The target was a Pseudomonas type II toxin-antitoxin system toxin of the RelE/ParE family.

Target sequence: MRQVLFSALARDDLLQVARFIALDNPERARTFVGELRMQCARLIEQPNLGVSRDDCAKGLRMLPHGRYLIFYCLADDEIKVERVLHSARDIGRLFEKNSIDH

Starting nanobody, numbered sequentially along the chain: EVQLLESGGGEVQPGGSLRLSCAASGFAVSSYPMSWYRQAPGKQREWVSTINIYGHTNYAESVKGRFTISRDNAKNTLYLQMSSLRAEDTAVYYCAKQEVTFNERTNQEAIRFYWGQGTLVTVKP

Predicted starting complex, target first:
Amino acid sequence: MRQVLFSALARDDLLQVARFIALDNPERARTFVGELRMQCARLIEQPNLGVSRDDCAKGLRMLPHGRYLIFYCLADDEIKVERVLHSARDIGRLFEKNSIDH
Amino acid sequence: EVQLLESGGGEVQPGGSLRLSCAASGFAVSSYPMSWYRQAPGKQREWVSTINIYGHTNYAESVKGRFTISRDNAKNTLYLQMSSLRAEDTAVYYCAKQEVTFNERTNQEAIRFYWGQGTLVTVKP
Repeated sequence: MRQVLFSALARDDLLQVARFIALDNPERARTFVGELRMQCARLIEQPNLGVSRDDCAKGLRMLPHGRYLIFYCLADDEIKVERVLHSARDIGRLFEKNSIDH
Repeated sequence: EVQLLESGGGEVQPGGSLRLSCAASGFAVSSYPMSWYRQAPGKQREWVSTINIYGHTNYAESVKGRFTISRDNAKNTLYLQMSSLRAEDTAVYYCAKQEVTFNERTNQEAIRFYWGQGTLVTVKP
């Protein structure tokens, strides 16, 4: 019934996380990206698990995992993961003037 | 057809132990991330534990150190060994298969679950 959808940017974010970690530890890259996907999967039954980030973009929510932040929105019975970003990034600037798309 | 059948639930005293089983058919448990979820009355279904395709396990903080997820690939069965049970562990426990799909028309990746029917665990006060 409910599912988690990944935006094209979120899919690219996961690849970049994997590539970054794999420079030092290829096994950890595979397991950590799997953990990120598992964290996203929790939203299926607990869609409000993340905190509101309406300050960054209307309807945006955020769920942390390790040093990474999962940004997602809820629309109808869908959960859309918009970005997966390192917590040190300037998050506010990344969402300026951009709408969160479904 | 994907089917998941949980068993092993029952009544237990605080501090007791139970082992839950989830017999799977229509797919190999070793090929997908497999999870246990639970739902207490009036609450949302919440994550308990996952074992990934590489055998790595993760646990919700509330059960860490007390619960162990495992699988038997030859029997195509997922297990949850529960110990040191508490009243707050009372819930219907569900086995879940995580599937990642790709929709070529929309170019979107999706995650969804296939669920079993659940098995009730009651920890007496």

All structures and binding outcomes here were predicted by computation, and none was measured.

The first step made three replacements in the binder's CDR3: Q98F, A110L and F113V. Q98 had grazed target R37, M38 and A41, A110 had just reached target Q3, V4 and L5, and F113 had rested on target A41 and I44. I'd call this set a predicted winner for binding, and it became the template, the design on which further replacements were made. F98 settled against M38 and A41, L110 lay on Q3 and L5, and V113 kept only I44. Elsewhere, binder P33 met target M38, binder Q108 met L5, and framework R45 formed a salt bridge with target E45. Fuller hydrophobic coverage probably helped, though no single replacement could take the credit.

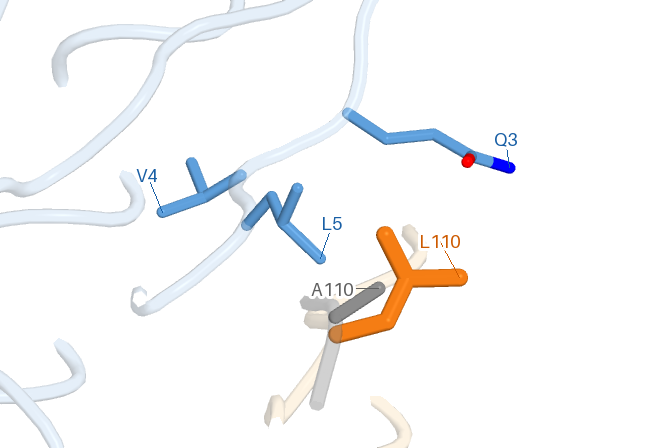
A110L beside target Q3, V4 and L5, with the old side chain gray, the new one orange and the target's residues blue. Only one of the repeated predictions is pictured each time, with dashes for its possible hydrogen bonds; some don't hold up in repeat predictions, and the text doesn't count them.

The second step combined Q108N, E109M and L110A. Q108 had touched target L5 and S7, and L110 had covered Q3 and L5. Between them, E109 had paired its backbone with target F6 and formed a salt bridge with R37. Predicted affinity fell far below the template's. No reliable pose emerged, so I could only suspect the cost of removing a charge pair while shortening both neighbors.

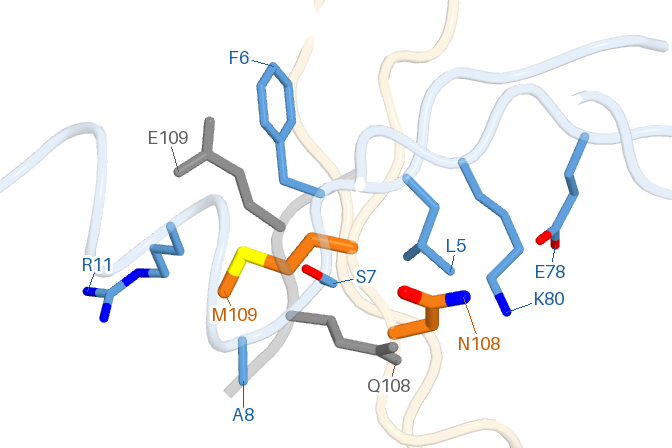
E109M and Q108N, overlaid on the template's pose, near target L5, F6, S7 and R11.

Next came H56N, L110I and I111V. H56, in CDR2, had brushed target T31, and L110 had lain on Q3 and L5. I111 had made a backbone hydrogen bond to target V4 while nestling among V4, F6 and R37. This form was predicted to grip the target far less tightly. N56 and I110 kept their predecessors' contacts, and V111 kept the backbone bond, but its packing shrank to F6. Binder N107 gained target A8, while the R45 salt bridge to target E45 disappeared. That loss and a poorer fit at 111 were plausible causes.

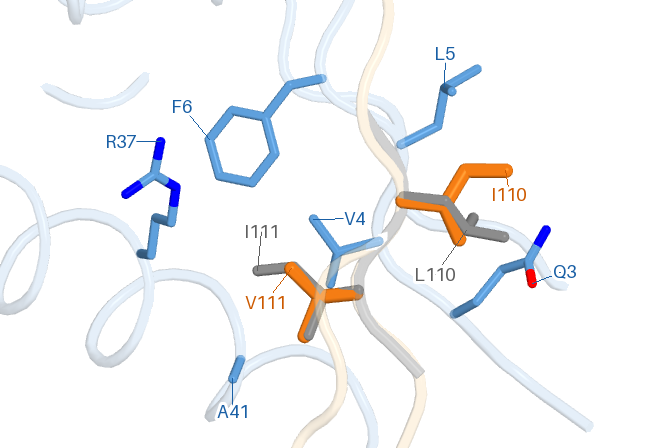
I111V and L110I with target Q3, V4, L5, F6 and R37.

The fourth step tried N58H, L110T and V113W. N58 had only skimmed target E35, whereas L110 had sat against Q3 and L5, and V113 against I44. I'd call this trio a heavy loser for predicted binding. The variant could not be placed with confidence. Threonine may have offered L5 too little hydrophobic surface, or tryptophan may have been too bulky beside I44.

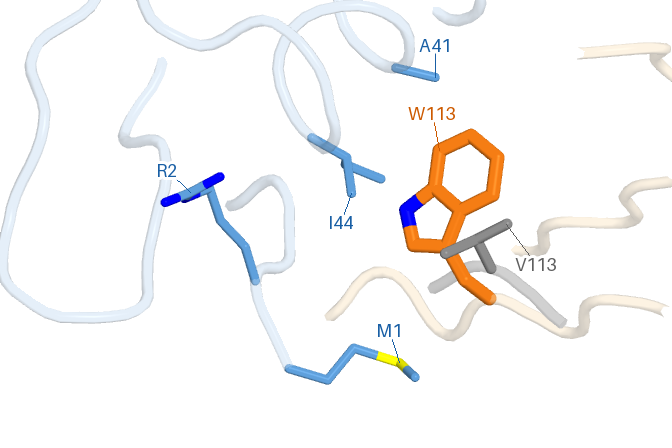
V113W, overlaid on the template's pose, near target M1, A41 and I44.

P33V, F98I and Q108N followed. P33, in CDR1, had leaned on target M38, F98 on M38 and A41, and Q108 on L5 and S7. Computed affinity was greatly diminished versus the template. V33 and I98 both still met M38, but I98 no longer packed against A41. N108 kept L5 and traded S7 for a hydrogen bond to the backbone of target A8. These modest shifts did not readily explain so large a drop.

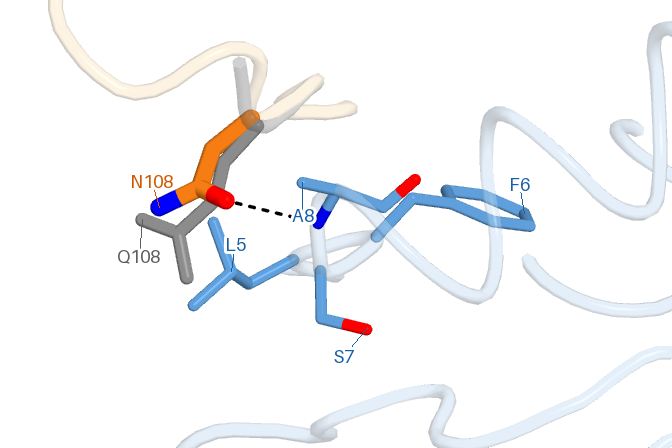
Q108N alongside target L5, F6, S7 and A8.

The sixth step brought F98E, N107G and L110I. F98 had covered target M38 and A41, N107 had hovered by S7, A8 and R11, and L110 had contacted Q3 and L5. The resulting binder was expected to hold the target much more loosely. Its pose was uncertain, but a carboxylate facing methionine and alanine would be costly to bury, and glycine might have loosened the loop.

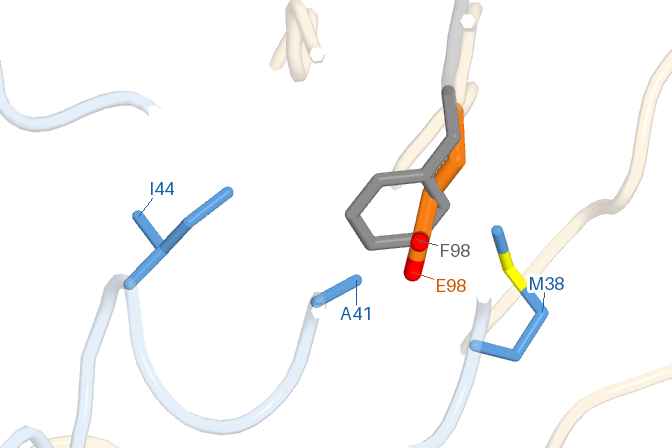
F98E, superimposed on the template's pose, near target M38, A41 and I44.

In the seventh step, F98L, V100D and V113E changed side chains facing a target helix, where F98 had met M38 and A41, V100 had met R37, and V113 had met I44. I'd call the combination a predicted loser by a wide margin. There was no dependable model of the complex. Aspartate might in principle have paired with R37, but putting acids against this largely nonpolar patch probably outweighed any such benefit.

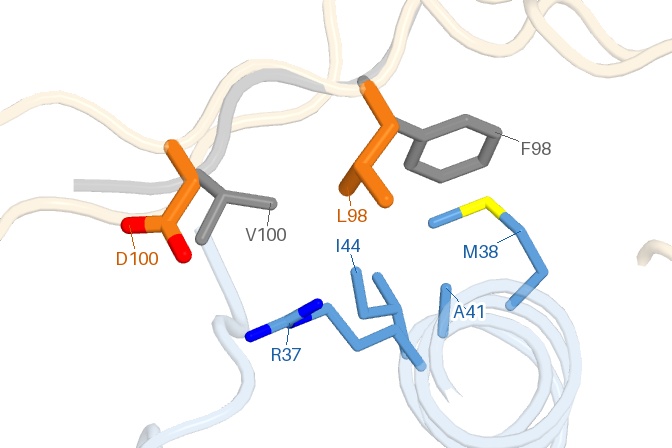
F98L and V100D, overlaid on the template's pose, with target R37, M38, A41 and I44.

The eighth step introduced Y54R, V100I and Q108Y. Y54, in CDR2, had lightly touched target R30 and T31, V100 had rested on R37, and Q108 on L5 and S7. Modelled affinity dropped steeply from the template's, and no convincing pose was found. Repulsion between the new arginine and target R30 was one possibility, and crowding by the larger residues at 100 and 108 another.

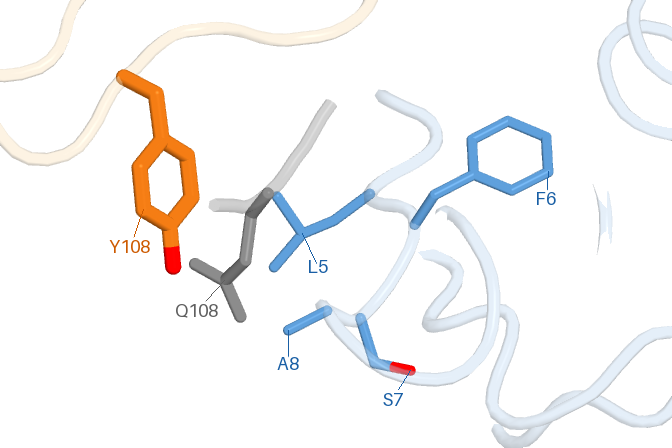
Q108Y, superimposed on the template's pose, beside target L5, F6, S7 and A8.

Then came T50Y, T106Y and N107V. All three old residues had made only glancing contact, T50 with target M38, T106 with A8, and N107 with S7, A8 and R11. This version was predicted to grip far more weakly. Without a trustworthy pose the cause stayed open, though a light contact need not have meant there was room for a tyrosine ring.

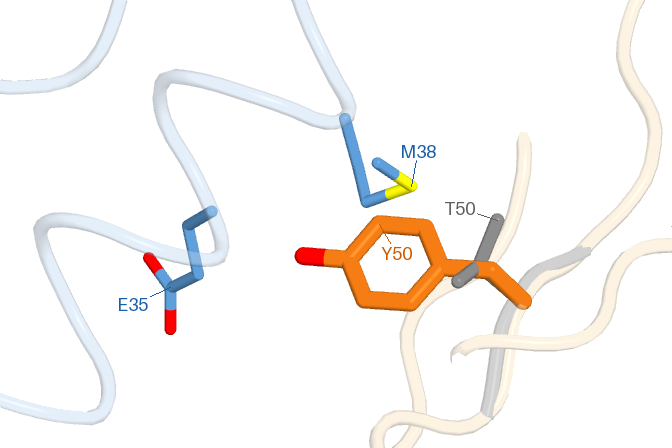
T50Y, overlaid on the template's pose, near target E35 and M38.

The tenth step made P33L, E109R and L110I. P33 had touched target M38, E109 had lain against F6 and paired with the charge of R37, and L110 had covered Q3 and L5. I'd call these a major loss for predicted binding. The model settled on no clear arrangement. I suspected the charge reversal most, since it would put an arginine near target R11 and R37.

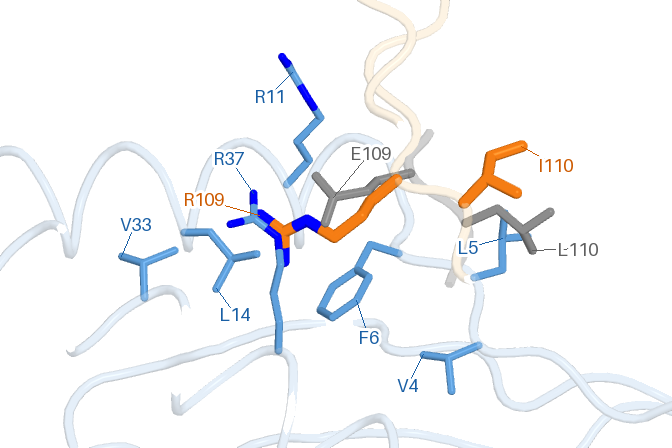
E109R and L110I, laid onto the template's pose, with target L5, F6, R11 and R37.

The eleventh step joined F98M, Q108E and I111V. F98 had pressed on target M38 and A41, Q108 on L5 and S7, and I111 on V4, F6 and R37. Predicted affinity was diminished relative to the template. E108 preserved the glutamine's contacts, M98 shifted to R37 and M38, and binder P33 lost M38. V111 again kept its backbone bond but packed only against F6, which strengthened the suspicion that valine was too small there.

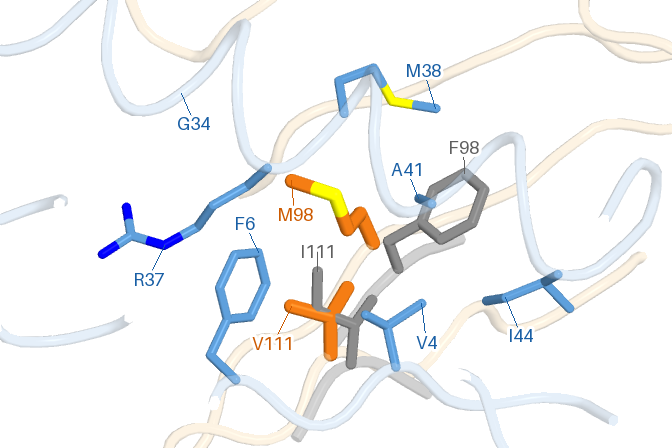
I111V and F98M among target V4, F6, R37, M38 and A41.

The twelfth step tried N58Y, F98Q and V113L. N58 had scarcely reached target E35, F98 had sat on M38 and A41, and V113 on I44. This form was predicted to grip the target more tightly, and it became the template. Y58 hydrogen-bonded to E35 and lay against E35 and M38, while L113 kept I44. Q98, the starting residue restored, made only faint contacts. Binder Y54 gained target T31 and binder E109 regained R11, although P33 lost M38. Tyrosine's reach, with a hydroxyl for the acid and a ring for the methionine, seemed the likeliest benefit, but it was not tested alone.

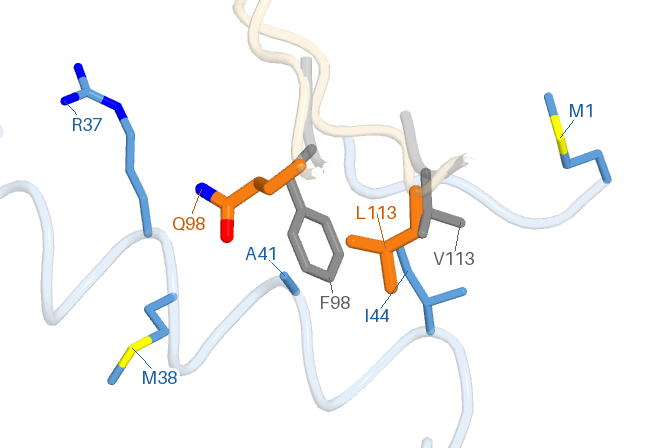
F98Q and V113L with target R37, M38, A41 and I44.

On that template came F102L, Q108E and L110I. F102 had rested against target R11, Q108 against L5 and S7, and L110 against Q3 and L5. I'd call this set about neutral for predicted binding. L102 and E108 kept those partners, while I110 retained only Q3. Binder Q98 gained target M38, binder N107 hydrogen-bonded to R11, and E109 lost its packing against R37. Small gains and losses may have cancelled.

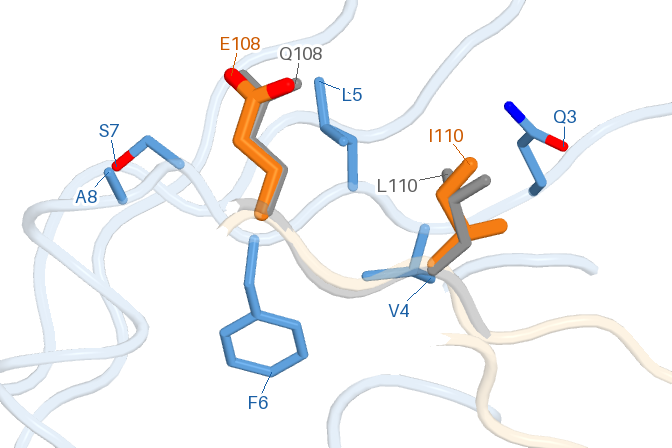
Q108E and L110I along target residues Q3 through A8.

The fourteenth step paired N103D with Q108E and L110I. N103 had made no lasting contact with the target, while Q108 and L110 had shared target L5 and reached S7 and Q3, respectively. Computed affinity was roughly retained, and the template stayed unchanged. D103 likewise found no steady partner, E108 and I110 kept the existing contacts, and binder E109 lost its packing against target R11. Positions 108 and 110 apparently tolerated these replacements of similar size.

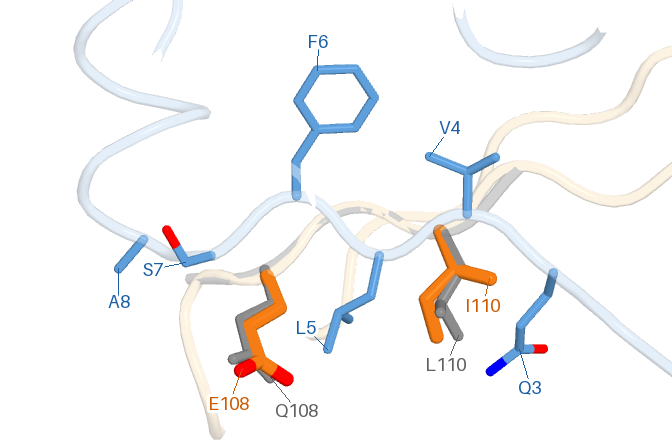
Q108E and L110I beside target Q3, L5 and S7.

The next step made N107G, I111Q and R112K. N107 had skirted target S7, A8, R11 and D12, I111 had fitted among V4, F6 and R37, and R112 had hydrogen-bonded to Q3. This binder was expected to hold the target less tightly. G107 remained peripheral, and K112 touched Q3 without the hydrogen bond. Q111 kept the backbone pairing with V4, lay against F6 and A41, and bonded to the backbone of R37, but neither it nor binder E109 packed against R37 any longer. The new polar bond probably failed to repay those losses.

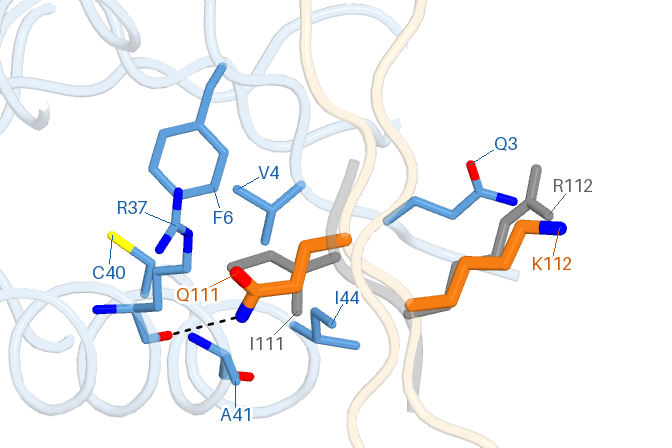
I111Q and R112K with target Q3, V4, F6, R37 and A41.

The sixteenth step combined T50V, V100W and L113V. In this template T50 had rested on target M38, V100 had grazed R37, and L113 had covered I44. I'd call this group a big predicted loser. V50 kept M38 and W100 lay on R37, but V113 hardly reached I44. Binder E46 gained target Q46, while binder Q108, E109 and L110 lost packing against S7, R37 and Q3, respectively. Since valine at 113 had served in an earlier template, I suspected that the tryptophan had nudged CDR3 out of place.

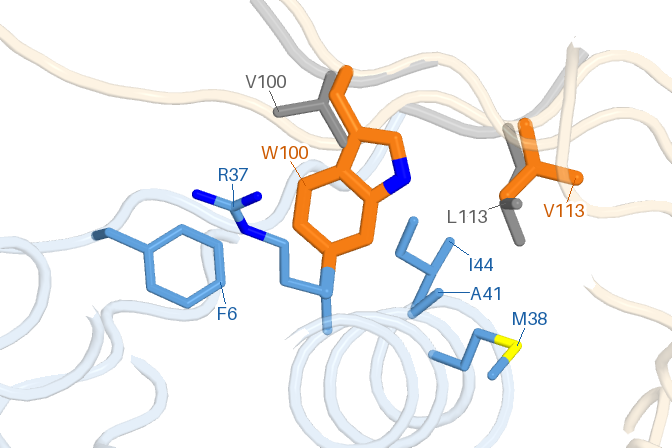
L113V and V100W near target F6, R37, M38, A41 and I44.

The best design overall was the template from the twelfth step, predicted to bind far better than the start. It carried N58Y, A110L and F113L, with position 98 back at glutamine.

Final sequence: EVQLLESGGGEVQPGGSLRLSCAASGFAVSSYPMSWYRQAPGKQREWVSTINIYGHTYYAESVKGRFTISRDNAKNTLYLQMSSLRAEDTAVYYCAKQEVTFNERTNQELIRLYWGQGTLVTVKP

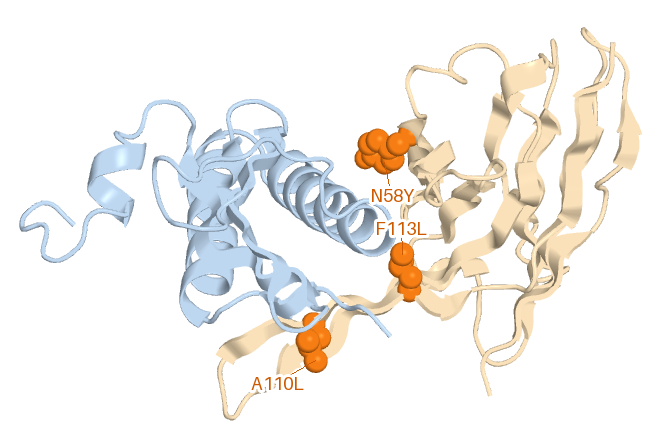
The whole final complex, with the target pale blue, the binder pale orange and the side chains changed by N58Y, A110L and F113L as orange spheres.

The predictions favored a binder whose CDR3 paired with the target's strand, with backbone bonds from 109 to target F6 and from 111 to V4. Along that stretch they favored glutamate at 109 for target R11 and R37, isoleucine at 111 among V4, F6 and R37, and arginine at 112 for Q3. Leucine or isoleucine served at 110, glutamine or glutamate at 108, and phenylalanine or leucine at 102. Against the helix, the preferred design offered tyrosine at 58 to target E35 and M38 and leucine at 113 to I44. Framework Y37, R45 and W115 gathered around target E45, and W47 lay on target R42.

Because replacements always came in groups, the cautions remained inferences. The predictions disfavored sets that removed the acid at 109, put a smaller or polar residue at 110 or 111, or shortened 108 to asparagine. They also went against acids at 98, 100 or 113, tyrosine at 50, and tryptophan at 100 or 113.